How do you get a protein to hold on to a surface lined with arginines? Their charged tips invite acidic partners, but water competes for those tips, and between them lie nonpolar patches with quite different needs. That is the problem posed by our target, the cytotoxic translational repressor of a toxin-antitoxin stability system.

Here is the target sequence: MNEVVYTRKAAKQLRRIQPVDSKAIRNECNKLTGMPNCSNVKALTNHEYQYRLRVGNFRVFFNFDGAICIVTIEEVKKRDERTY

And here is our starting design, a helical minibinder of 93 residues: GDEQEDVAIDLVLDMLKDGGKPNEEFDILIILDIMGLKALKLLRKVAKKVSKEDAKKINKIIKFIEKLIKKNPKLKKHLEEIDKIREEKKKQQ

Here is the predicted structure of the unmutated complex.
Amino acid sequence: MNEVVYTRKAAKQLRRIQPVDSKAIRNECNKLTGMPNCSNVKALTNHEYQYRLRVGNFRVFFNFDGAICIVTIEEVKKRDERTY
Amino acid sequence: GDEQEDVAIDLVLDMLKDGGKPNEEFDILIILDIMGLKALKLLRKVAKKVSKEDAKKINKIIKFIEKLIKKNPKLKKHLEEIDKIREEKKKQQ
Repeated sequence: MNEVVYTRKAAKQLRRIQPVDSKAIRNECNKLTGMPNCSNVKALTNHEYQYRLRVGNFRVFFNFDGAICIVTIEEVKKRDERTY
Repeated sequence: GDEQEDVAIDLVLDMLKDGGKPNEEFDILIILDIMGLKALKLLRKVAKKVSKEDAKKINKIIKFIEKLIKKNPKLKKHLEEIDKIREEKKKQQ
């Protein structure tokens, strides 16, 4: 199983999110101990982060290093509502 | 090593500045997800290095965490799993 860690940036972003949404995000992040066998995950191409986890209106960007079994939560962002 | 501790310390220091009740339990849960049960050891260590006034606030947080874990066996299991995974990885280094 993988260790799930948070960057300083991601942790600060979680503090700014409403408690209900932050709880949902953290619960889904906890499931990333099961990488690469996780649902709601999309591999990104041409992006600074390797993967995205969708949680409601939020996207969790993370990197997965399978050699050392670490998932790093890099950013937590609200989906851009204007980009249809 | 200590990157997760640094992240947790930053959050603790931010909590001490805010003091807001609606976010306090929420910030504590984030700290627990970052550190697992090692959060308690970290908080005791930080309490020794800060002002007397801040140490008092940290000790209240420690007591809140201990109470929360007693009331919530599912949370305790989750935190134990975080610690277990991290301990297993340290053995591989």

Everything we say about binding comes from computed structures, and neither the structures nor the outcomes have been measured.

At the start, the binder's first helix lays Q4, V7 and L11 along the target from V5 to R15, while its D10 and D18 pair with target R8 and R15. The second helix sets F26 against target P19, I30 against target L14, R15 and R26, and I34 against target Y6, with salt bridges from D27 and D33 to target R15 and R26. From the fifth helix, H78 meets target N30, and I85, R86 and K89 gather around target E3. A script chooses the changes, and we compare each mutant with the current lead, initially this design.

We begin with D14Q+I85S, and the predicted effect is strongly negative. Binder D14, in the first helix, only grazes target K12 and R15, while I85 rests on target M1 and E3. The mutant has no reliable placement on the target. It gives up both a charge and a nonpolar side chain, and either loss could be responsible.

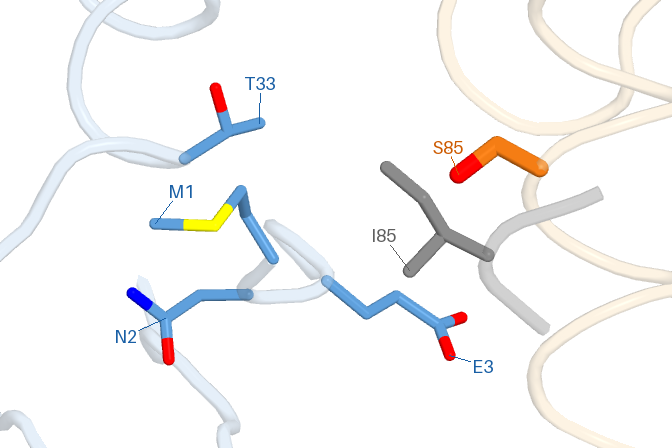
I85S near target M1, N2, E3 and T33, with the old side chain gray, the new one orange and target residues blue. Dashes in these pictures mark polar contacts in a single prediction; the description keeps to bonds found in a majority of the models.

For N23Y+E53K, the predicted effect is positive. The binder's loop residue N23 brushes target P19, but the tyrosine finds no consistent partner, and position 53, in the fourth helix, has none before or after. Binder I85 even loses its packing on target M1. The contacts do not explain the gain, but this becomes the current lead.

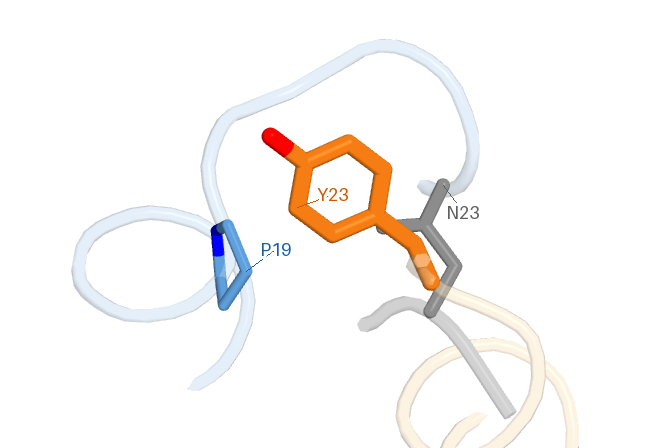
N23Y beside target P19.

F26N+D27E, in the second helix, has a positive predicted effect. Asparagine keeps the ring's contact with target P19 and adds a hydrogen bond to target S22. Glutamate, like aspartate, lies against target R15 and forms a salt bridge with it. The added hydrogen bond may help, though we cannot separate the two changes. We carry both forward.

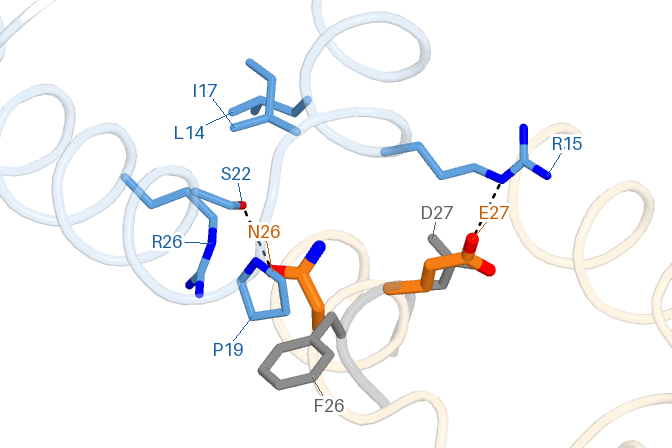
F26N+D27E among target L14, R15, I17, P19, S22 and R26.

With I34H+R86V, the predicted effect is strongly negative. In the current lead, binder I34 sits against target Y6, and R86 makes a salt bridge with target E3. Histidine brings a polar ring to the first spot, valine removes the charge from the second, and no convincing complex emerges. Either change could account for that.

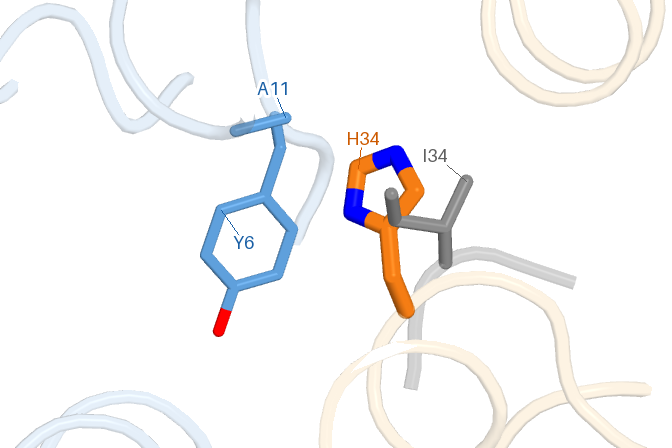
I34H near target Y6 and A11, with the mutant laid onto the earlier design's pose.

I34F, on its own, has a strongly negative predicted effect. The second helix trades its isoleucine against target Y6 for an aromatic ring, and the binder's position becomes uncertain. Phenylalanine is nonpolar too, so shape is the likely issue. A ring may simply not fit here, which would also be consistent with the histidine result.

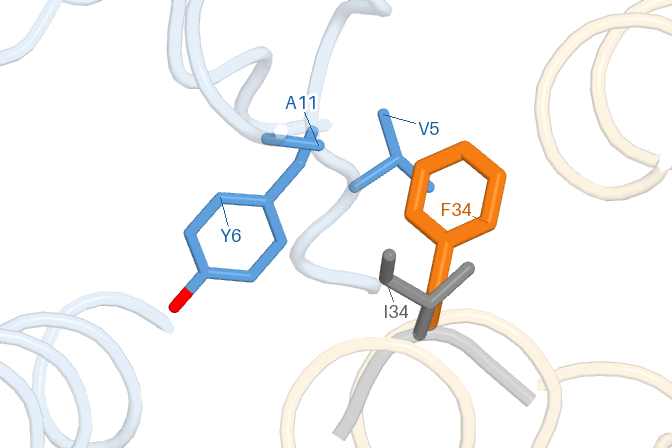
I34F near target V5, Y6 and A11.

The predicted effect of K84R is neutral. This lysine in the binder's fifth helix has no regular target contact, and arginine only skims target M1. The charge is conserved at the edge of the interface, and the current lead stays.

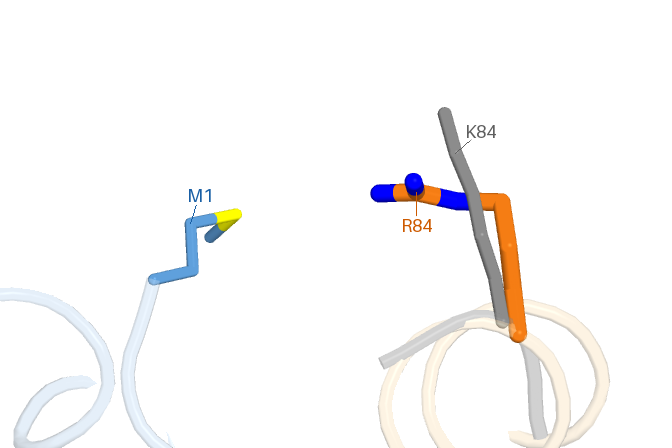
K84R beside target M1.

For H78D, the predicted effect is strongly negative. The histidine in the fifth helix both leans on target N30 and hydrogen-bonds to it, whereas aspartate holds no lasting contact. New contacts from binder Q4 to target Y6 and binder N26 to target R26 do not compensate. Plausibly, aspartate is too short to bridge the gap.

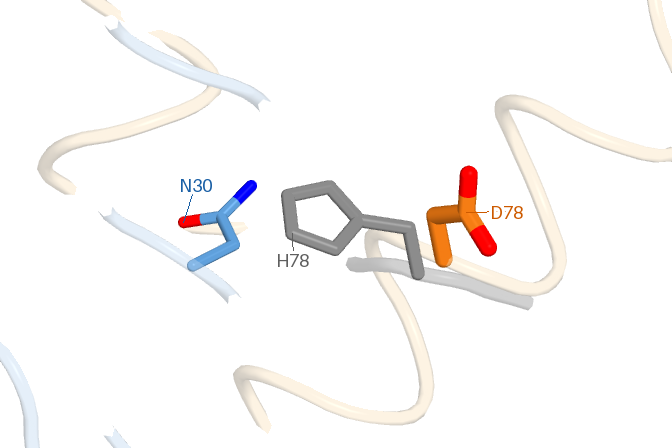
H78D beside target N30.

I30E+R86Y gives a strongly negative predicted effect. Binder I30 nestles against target L14 and R15, and R86 pairs with target E3. The mutant puts a charge at a nonpolar contact and removes one from a salt bridge, and it settles into no dependable pose. We cannot divide the blame.

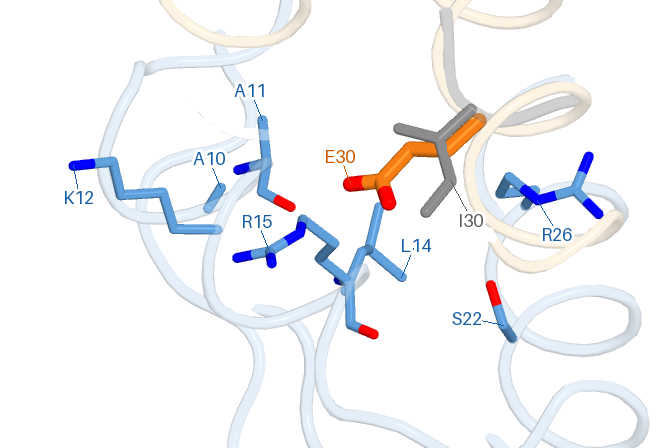
I30E near target A11, L14, R15 and R26, with the mutant laid onto the earlier design's pose.

With Q4K+L29F, the predicted effect is negative. In the first helix, lysine still touches target V5 and gains a salt bridge to target E3, but gives up glutamine's hydrogen bond to the backbone of target Y6. In the second, phenylalanine presses on target R26, which leucine scarcely reaches. The binder's loop gains contacts around target R15 to I17, while its N26, D33 and I34 lose contacts with target S22, R26 and Y6, respectively. The new contacts apparently do not repay the lost ones.

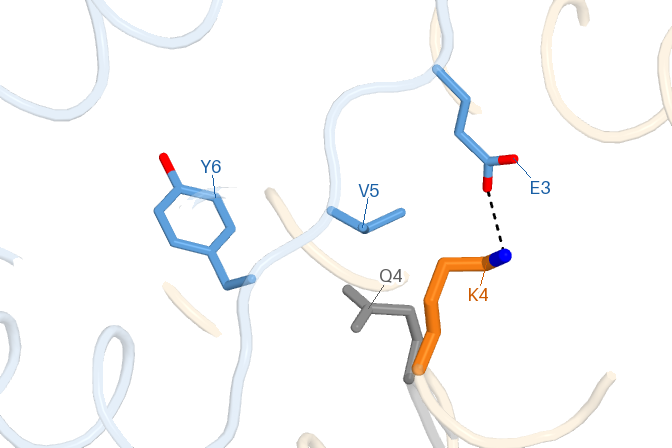
Q4K near target E3, V5 and Y6.

For E27S, the predicted effect is positive. Glutamate in the second helix packs against target R15 and forms a salt bridge, while serine offers just a hydrogen bond. Around it, binder D14 now pairs with target K12, and binder P22 and Y23 settle against target R16. Binder N26 lets go of target P19 and S22, and R86 loses its packing on target E3 but keeps the salt bridge. Perhaps the smaller side chain lets the neighboring loop sit more snugly. This is now the current lead.

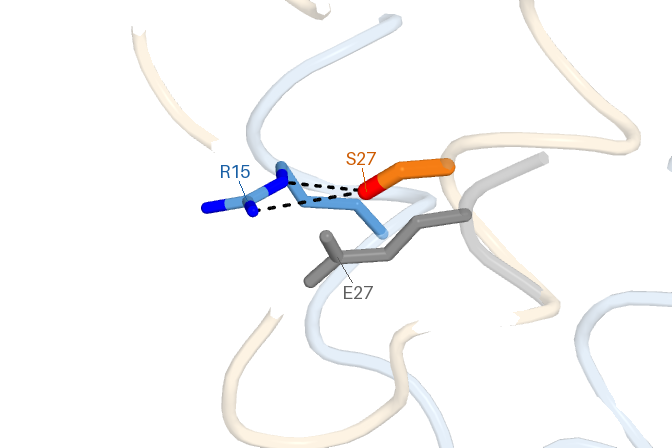
E27S beside target R15.

The predicted effect of I30D is strongly negative. Aspartate leaves the isoleucine's place against target L14 and R15, touching target A11 and forming a salt bridge with target R26. Binder E25 and N26 gain polar contacts, but I85 and K89 lose contacts with target M1 and C69. Together with the earlier glutamate, this suggests that position 30 needs nonpolar bulk, even with arginines so close.

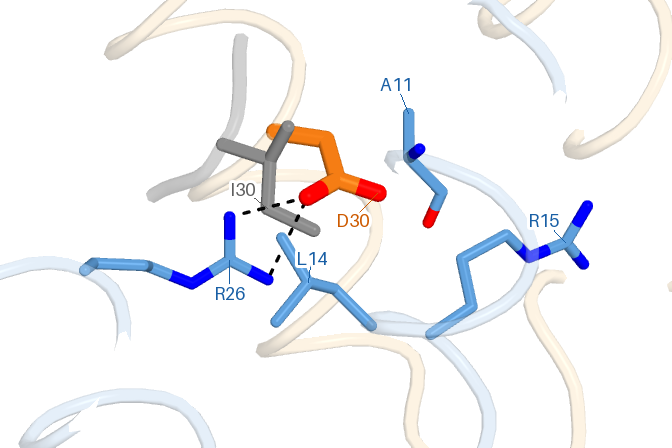
I30D among target A11, L14, R15 and R26.

P22M has a neutral predicted effect. The binder's loop proline rests on target R16, and methionine reaches both R15 and R16. Touching more of these flexible side chains seems to buy little, so we keep proline.

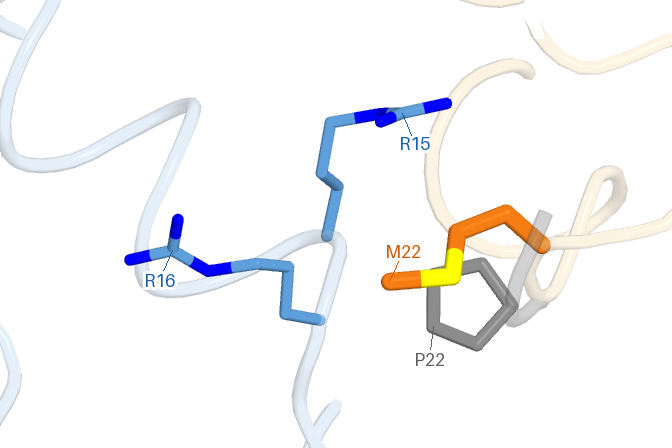
P22M beside target R15 and R16.

For L11S+N26Y, the predicted effect is strongly negative. Binder L11 covers target A11, which serine hardly reaches. Binder N26, in the current lead, hydrogen-bonds to the backbone of target R15 and I17, while tyrosine lies against target P19 instead. The links from binder D14 to target K12 and binder S27 to target R15 also disappear. Lost packing and lost hydrogen bonds are both plausible causes.

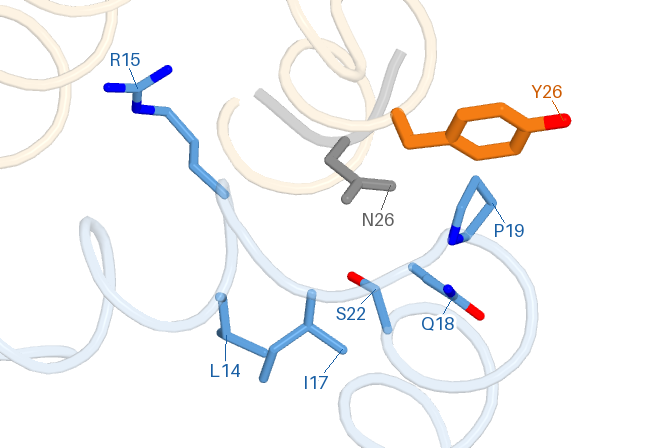
N26Y near target L14, R15, I17, Q18, P19 and S22.

D10E+I85S has a negative predicted effect. Glutamate in the first helix preserves the salt bridge to target R8 and adds packing, while serine abandons the isoleucine's contacts with target M1 and E3. Both mutants containing I85S fare poorly, which makes it the likelier culprit, although we never see it alone.

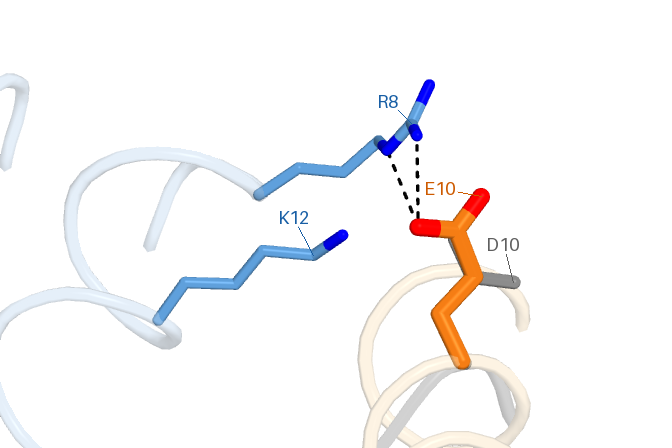
D10E near target R8 and K12.

With R86K, the predicted effect is neutral. Lysine maintains the fifth helix's salt bridge to target E3, though binder K89 drops its hydrogen bond to the backbone of target C69. Either positive side chain appears to serve, and arginine stays.

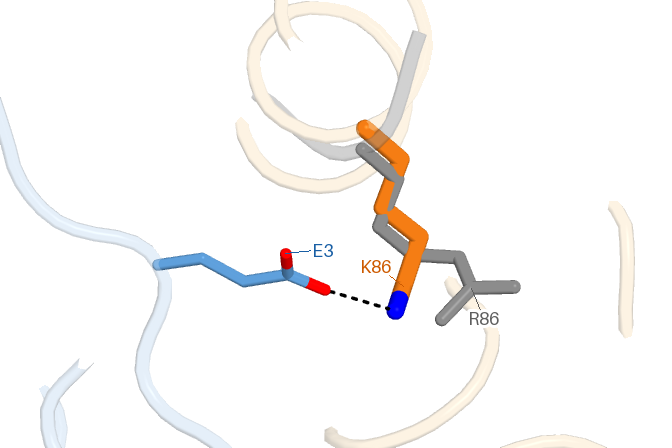
R86K beside target E3.

The predicted effect of M15V+E81Q is neutral. Binder position 15, in the first helix, grazes target R15 before and after, and position 81, in the fifth, does the same with target M1. Such glancing contacts probably contribute little.

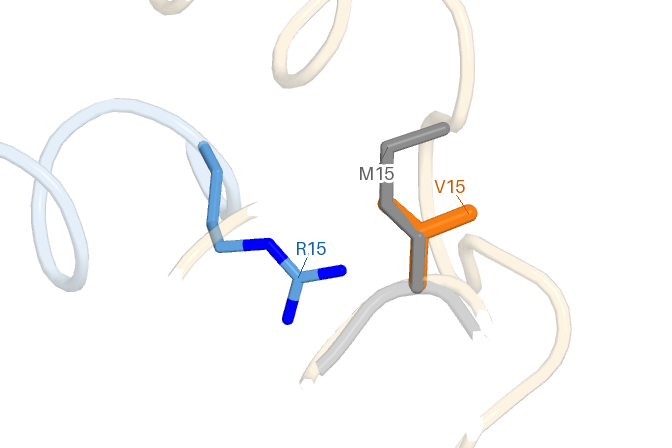
M15V beside target R15.

For N72D+H78K, the predicted effect is neutral. Binder position 72 lies in a loop and engages the target in neither form. Lysine at 78 loses the hydrogen bond to target N30 and brings a like charge near target R26, yet it still lies against N30. Compare that with aspartate: reaching N30 may matter more than hydrogen-bonding to it. The current lead keeps its histidine.

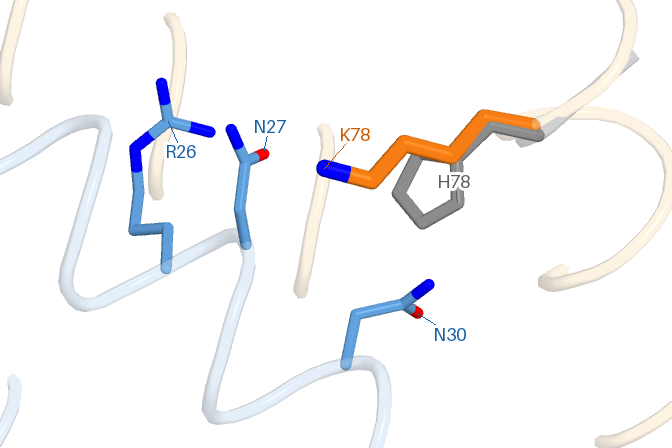
H78K near target R26, N27 and N30.

E81Q, by itself, has a neutral predicted effect. The faint contact between this fifth-helix residue and target M1 fades, suggesting that neither it nor the negative charge matters much.

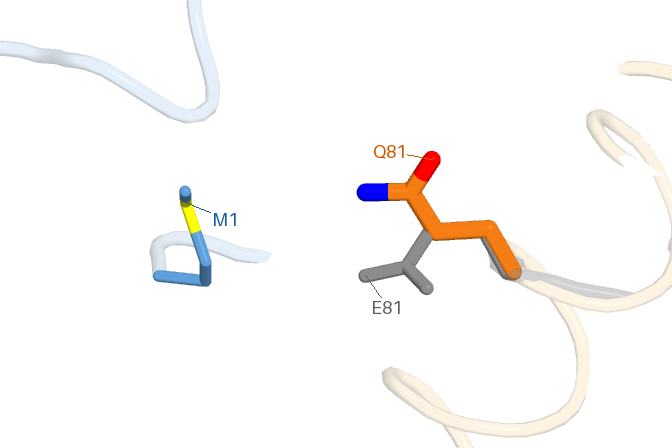
E81Q beside target M1.

With Y23W+N26S, the predicted effect is neutral. The binder's loop tyrosine by now spans target R16 through P19, whereas tryptophan covers only Q18 and P19. Serine at 26 trades the backbone hydrogen bonds for one to target S22, plus packing on P19. Binder S27 gains packing on target R15, while P22 and K89 lose contacts with target R16 and C69. This corner seems to accept more than one arrangement, and the current lead stands.

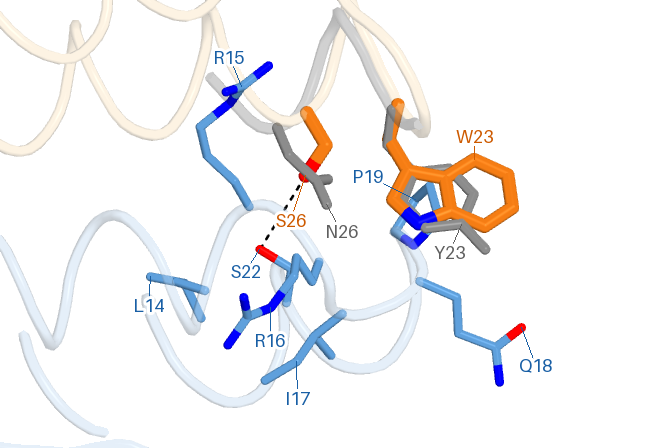
Y23W+N26S along target L14 through P19 and S22.

The best design overall, then, is the one reached with E27S. Relative to the start it carries N23Y+F26N+D27S+E53K, the combined predicted effect is strongly positive, and its interface is modelled with confidence.

Here is its sequence: GDEQEDVAIDLVLDMLKDGGKPYEENSILIILDIMGLKALKLLRKVAKKVSKKDAKKINKIIKFIEKLIKKNPKLKKHLEEIDKIREEKKKQQ

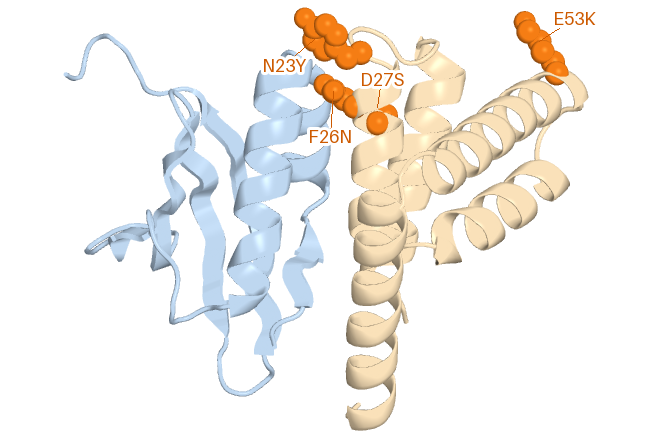
The whole final complex, with the target pale blue, the binder pale orange and the side chains that differ from the start as orange spheres.

So what does this target want from a binder? The predictions favor branched, nonpolar side chains at binder I30, against target L14 and R15, and at I34, against target Y6. They also favor a side chain at 78 that reaches target N30, such as histidine or lysine. These positions have the clearest evidence, since each has been changed alone. Keeping binder L11 on target A11, I85 on target M1 and E3, and Q4 bonded to the backbone of target Y6 also looks wise, though that rests on paired changes.

Around this packing, the favored design sets binder D10, D14, D18 and D33 against target R8, K12, R15 and R16's more distant fellow arginine R26, respectively, and a positive residue at 86 against target E3. Near target R15 through P19, the predictions favor serine at binder 27 and, less certainly, a small polar residue at 26 and an aromatic ring at 23.

They argue against acids at binder 30 or 78, against a ring at 34, and against giving up nonpolar packing for a salt bridge. Even on this arginine-rich surface, the predictions favor a close fit over one more pair of opposite charges.